# Swapping side chains on a minibinder for ExoP

The target was the ExoP galactose-binding-like domain-containing protein from Alteromonadaceae.

Target sequence: MLTRWCSLVVVLLVSNSAFGKQNETDANIHYFHEGLVISPWELSLNYGKNSIDENGYASTVRNSLVLRAVEGKNGNDAIQLKWKPKDIKTEWGGIDKNILTATLTNTGGFIDLSSVKENAAIALDIMVLSPPKELVDWTIESEWNWKQRASFPLKNVLKKLPKKEWITVPIPLKCFDGGSVNFSKITSIMQLSTEGKMEIVLGDIRLSALPEGIGC

Starting binder: MSFLEIAKSMQSLAHKMKYVLRKKGFSEETINEIISFFEEIIEFFEEYARKFKDPEEFLDYFEEQLKFIESL

All structures and binding changes here were computed, not observed in an experiment.

## 1. Positions 43 and 47

Changing the binder's glutamate 43 to arginine and glutamate 47 to valine left the ranking about the same. These helix 2 glutamates had formed salt bridges with the target's Lys49 and Arg62, respectively, while their replacements only grazed the target. Either the bridges mattered little or new contacts elsewhere compensated.

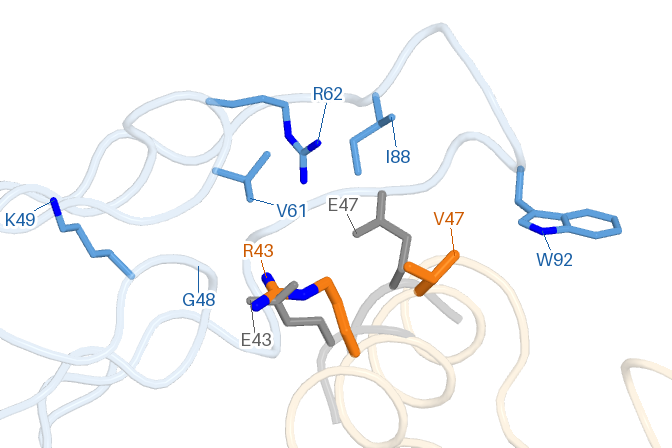
Glutamate 43 to arginine and glutamate 47 to valine near the target's Lys49 and Arg62, with old side chains gray, new ones orange and target residues blue. Here and below, any dashes link polar atoms that lie close in one sampled model; the discussion ignores those that don't recur across predictions.

## 2. Positions 13 and 19

Swapping leucine 13 to alanine and tyrosine 19 to arginine, both in helix 1, brought a large predicted loss. Leu13 had only brushed the target's Trp144, whereas Tyr19 had rested against target residues Thr107, Gly108, Gly109 and Trp144. The variant could not be placed reliably on the target, and neither swap could be blamed alone.

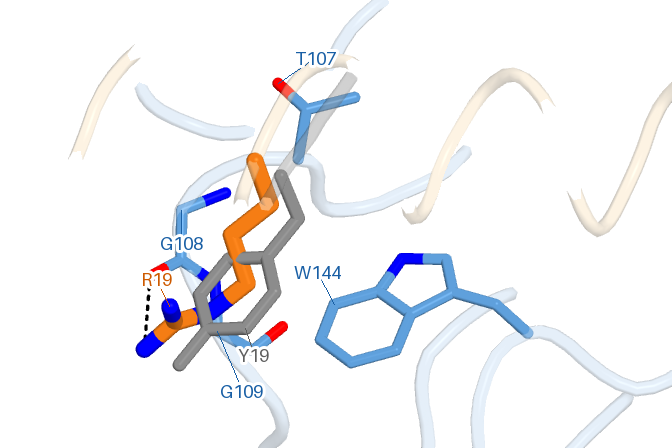
Tyrosine 19 to arginine, with the target's Thr107, Gly108, Gly109 and Trp144.

## 3. Position 43

Glutamate 43 to serine made no real difference to the calculation. The short serine gave up the salt bridge and packing with the target's Lys49, again suggesting that this charge pair was dispensable.

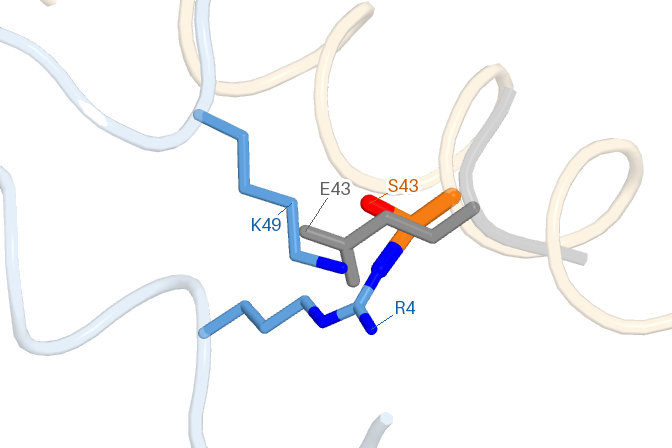
Glutamate 43 to serine beside the target's Lys49.

## 4. Position 22

With arginine 22 changed to glutamate, the variant ranked level with the parent sequence. This helix 1 arginine had made a salt bridge to the target's Glu42 and a hydrogen bond to its Thr107, and glutamate kept neither. Exposed polar contacts compete with water, which may explain the tolerance.

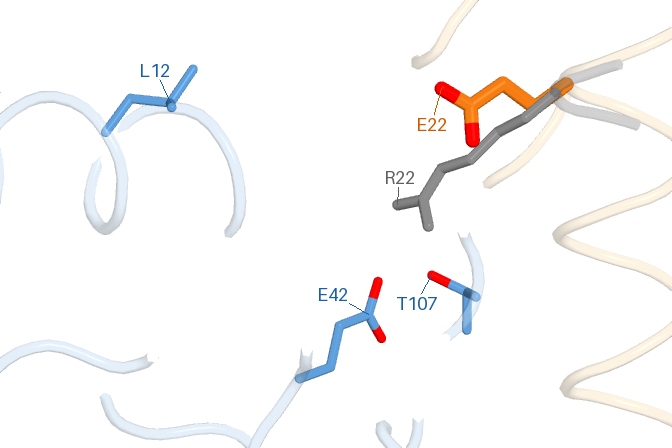
Arginine 22 to glutamate near the target's Glu42 and Thr107.

## 5. Position 19

Tyrosine 19 to leucine was disfavored by the calculation. Leucine still packed against the target's Thr107, Gly108 and Trp144 but no longer reached Gly109. Glycines leave their backbone exposed, and a broad, flat ring probably covered that surface better than a shorter, branched side chain.

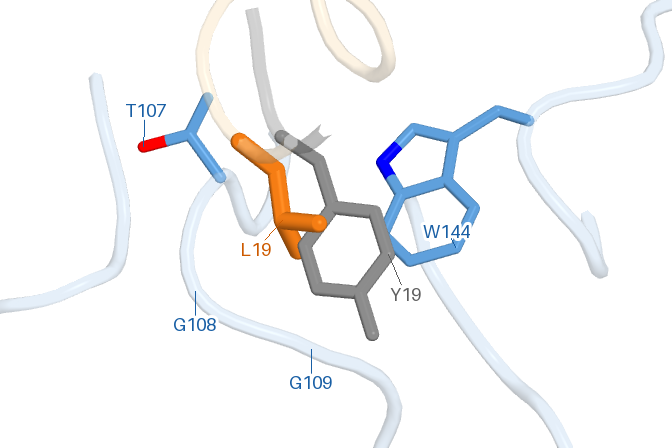
Tyrosine 19 to leucine, with the target's Thr107, Gly108, Gly109 and Trp144.

## 6. Positions 19 and 47

A variant combining tyrosine 19 to arginine with glutamate 47 to asparagine ranked far lower. Arginine retained the tyrosine's partners and added a hydrogen bond to the target's Gly108 backbone, but the binder shifted, and its Asn47 made no lasting contact. Since the first variant had tolerated losing Glu47, Arg19 was the likelier cause, though it was never tested alone.

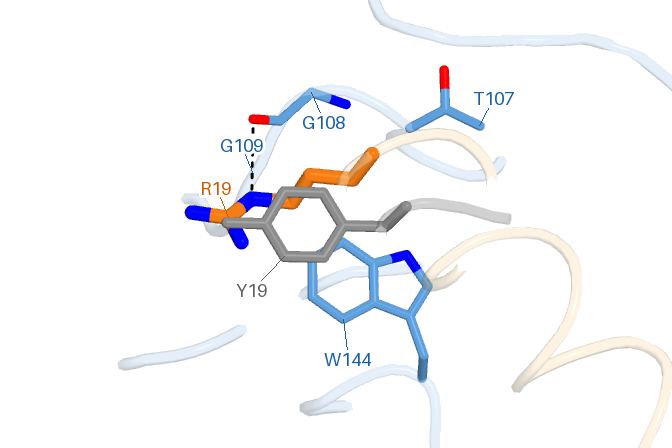
Tyrosine 19 to arginine, shown with the target's Thr107, Gly108, Gly109 and Trp144.

## 7. Position 39

Glutamate 39 to valine, in helix 2, produced a predicted gain and became the parent sequence. Glutamate had packed against the target's Tyr47 and Lys49, whereas valine only skimmed Lys49, so local contacts did not explain the result. Farther along, binder residues 49 to 51 picked up polar contacts with the target's Glu91 and Trp92, while the bridge to its Arg62 disappeared.

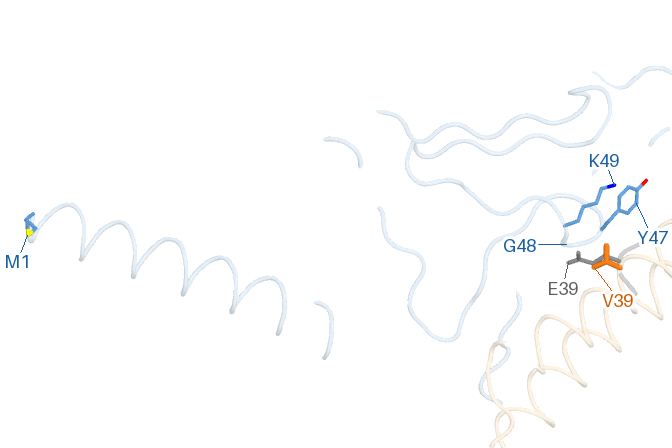
Glutamate 39 to valine near the target's Tyr47, Gly48 and Lys49.

## 8. Position 8

The calculation strongly disfavored lysine 8 to glycine. From helix 1, the lysine had packed against the target's Trp146 and hydrogen-bonded to its Thr101. Glycine lost the bond and nearly all the packing, and the salt bridge from the binder's Glu5 to the target's Arg149 went too. Glycine's flexibility may also have weakened the helix.

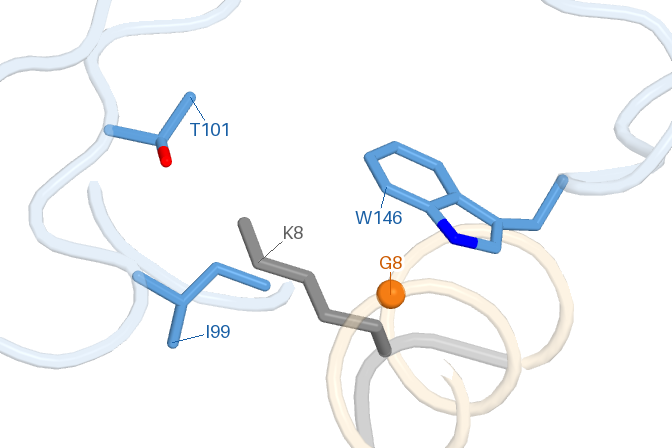
Lysine 8 to glycine, with the target's Ile99, Thr101 and Trp146.

## 9. Position 8

Lysine 8 to valine ranked lower than the parent sequence. Valine packed against the target's Trp146 and Tyr47 but could not hydrogen-bond to Thr101, and the bridge to Arg149 was again absent. Restored packing may explain why it cost less than glycine, yet the site seemed to want both lysine's long carbon chain and its polar tip.

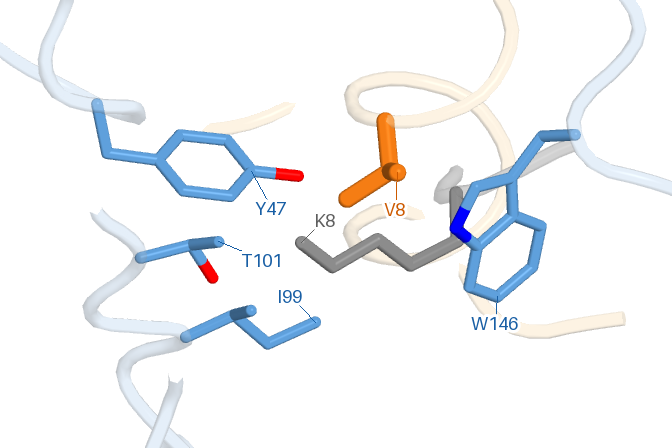
Lysine 8 to valine among the target's Tyr47, Thr101 and Trp146.

## 10. Positions 5 and 46

A predicted loss followed the swaps of glutamate 5 to valine and glutamate 46 to tryptophan. In helix 1, Val5 gave up the salt bridge to the target's Arg149 and made only slight contact with its Trp146. In helix 2, Trp46 still packed against the target's Tyr47 but lost the hydrogen bond to it. Either swap could have been responsible.

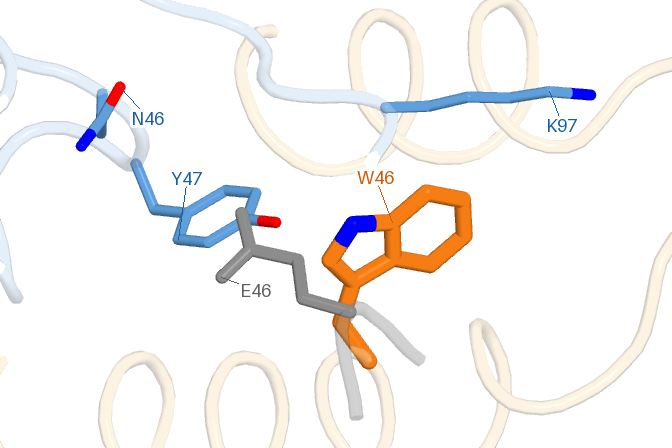
Glutamate 46 to tryptophan near the target's Asn46, Tyr47 and Lys97.

## 11. Position 46

The ranking barely moved for glutamate 46 to glutamine. The similarly sized amide kept the packing against the target's Tyr47 without the hydrogen bond. Neither that bond nor the negative charge appeared essential.

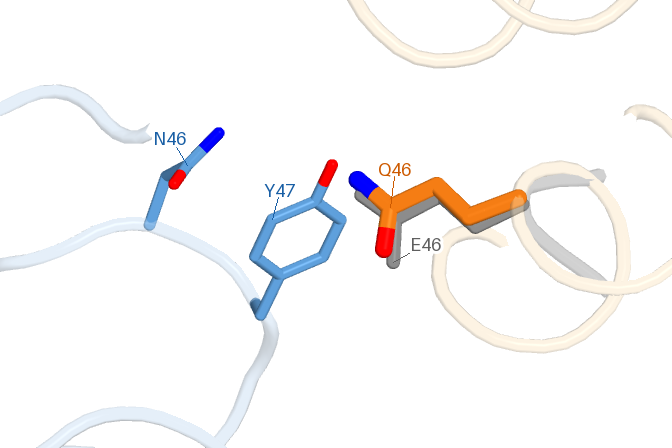
Glutamate 46 to glutamine beside the target's Asn46 and Tyr47.

## 12. Positions 5 and 51

Together, glutamate 5 to tryptophan and lysine 51 to histidine were favored by the calculation, and both were carried forward. Trp5 traded the bridge to the target's Arg149 for packing against its Trp146 and Lys147. In the loop after helix 2, His51 packed against the target's Glu91, with which lysine had formed a salt bridge. The binder's Glu47 also regained the target's Arg62. Added packing may have outweighed the lost charge pairs, but the credit could not be divided.

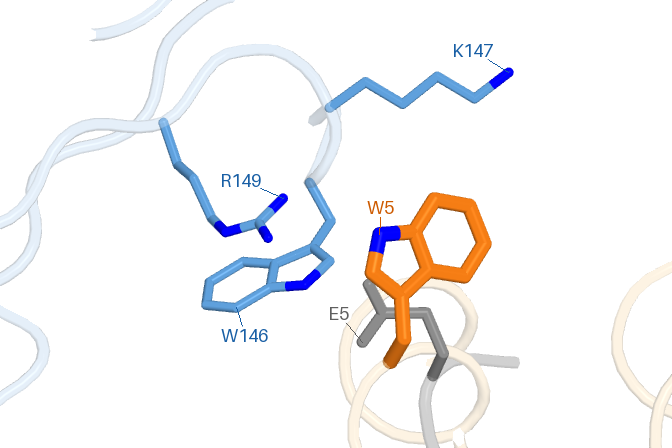
Glutamate 5 to tryptophan, with the target's Trp146, Lys147 and Arg149.

## 13. Position 47

Glutamate 47 to lysine gave neither a predicted gain nor a loss. The charge reversal broke the bridge to the target's Arg62 and left lysine just brushing its Trp92, more evidence that this bridge contributed little.

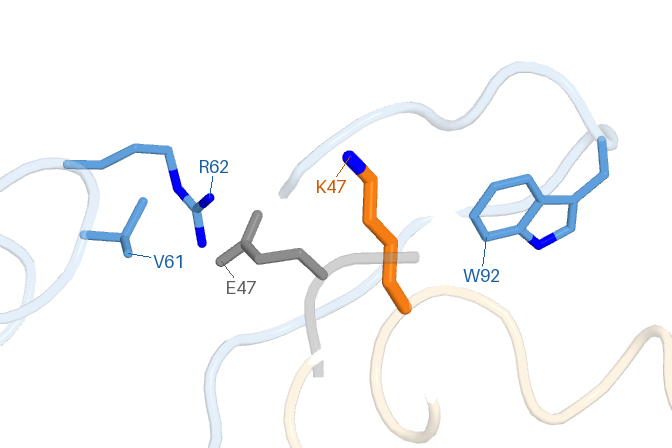
Glutamate 47 to lysine near the target's Val61, Arg62 and Trp92.

## 14. Position 49

Alanine 49 to lysine, at the end of helix 2, caused a large predicted loss. Neither side chain held a stable contact with the target, yet the binder moved: its His15 left the target's Trp144, and its Glu46 left the target's Tyr47. The cause was unclear, though a long, charged residue may have disturbed the binder's own packing.

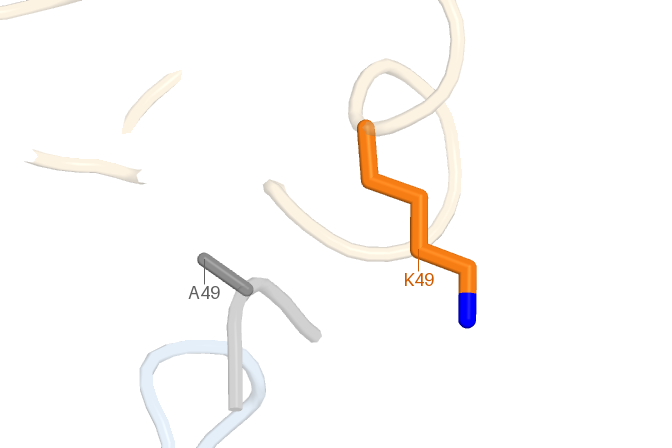
Alanine 49 to lysine, with the old binder overlaid on the new pose and no target residue close enough to draw.

## 15. Positions 5 and 46

The variant with tryptophan 5 to aspartate and glutamate 46 to aspartate ranked higher and became the parent sequence. Asp5 restored the salt bridge to the target's Arg149 while packing against and hydrogen-bonding to its Trp146. Asp46 still lay against the target's Tyr47, and the binder's Lys8 gained a hydrogen bond to the target's Gln191. The richer contacts around Asp5 offered a plausible explanation, but neither swap was tested separately.

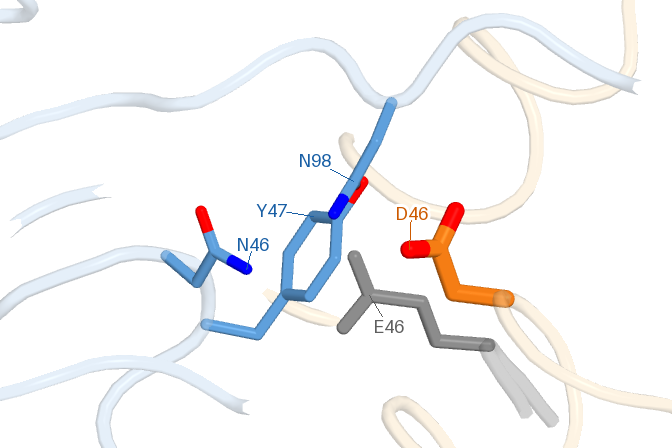
Glutamate 46 to aspartate, with the target's Asn46, Tyr47 and Asn98.

## 16. Position 47

Shortening glutamate 47 to aspartate left the prediction essentially unchanged, so the parent sequence stayed. Aspartate kept the charge but apparently lacked the reach to bridge to the target's Arg62.

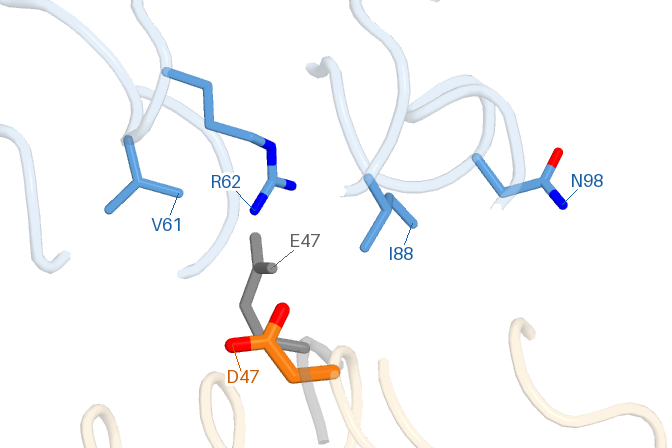
Glutamate 47 to aspartate near the target's Arg62 and Ile88.

## What the predictions favor

The best design was variant 15, which carried Asp5, Val39, Asp46 and His51. It ranked far higher than the starting binder, and its interface was modelled with confidence.

Final binder: MSFLDIAKSMQSLAHKMKYVLRKKGFSEETINEIISFFVEIIEFFDEYARHFKDPEEFLDYFEEQLKFIESL

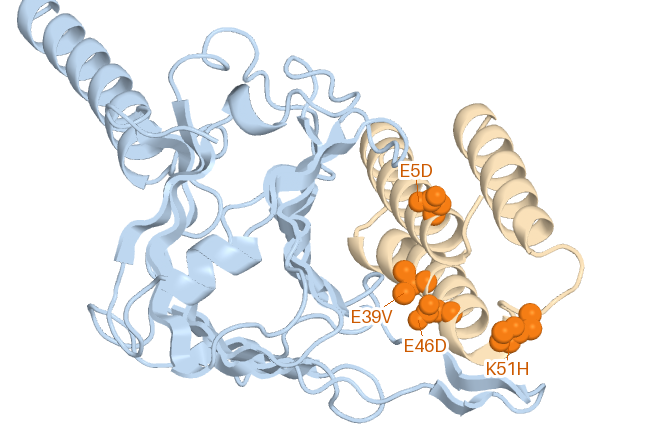
The final complex, with the target pale blue, the binder pale orange and side chains that differ from the start as orange spheres.

The predictions favored a binder whose first helix covered the target's Trp144 and Trp146. The clearest preferences were an aromatic ring at binder position 19, over the target's Thr107 to Gly109, and a long lysine at position 8, against its Trp146. The binder's Ser12, His15 and Lys16 also packed against the target's Trp144, but were never varied.

On helix 2, the calculation preferred valine to glutamate at position 39 and accepted glutamate, glutamine or aspartate at 46, against the target's Tyr47. Asp5, paired with the target's Arg149, and His51 belonged to the best combination, though each arrived with another swap.

Salt bridges from binder positions 22, 43 and 47 appeared optional. The predictions argued against replacing the binder's Tyr19 with leucine or probably arginine, trimming its Lys8 to glycine or valine, and putting lysine in place of its small Ala49.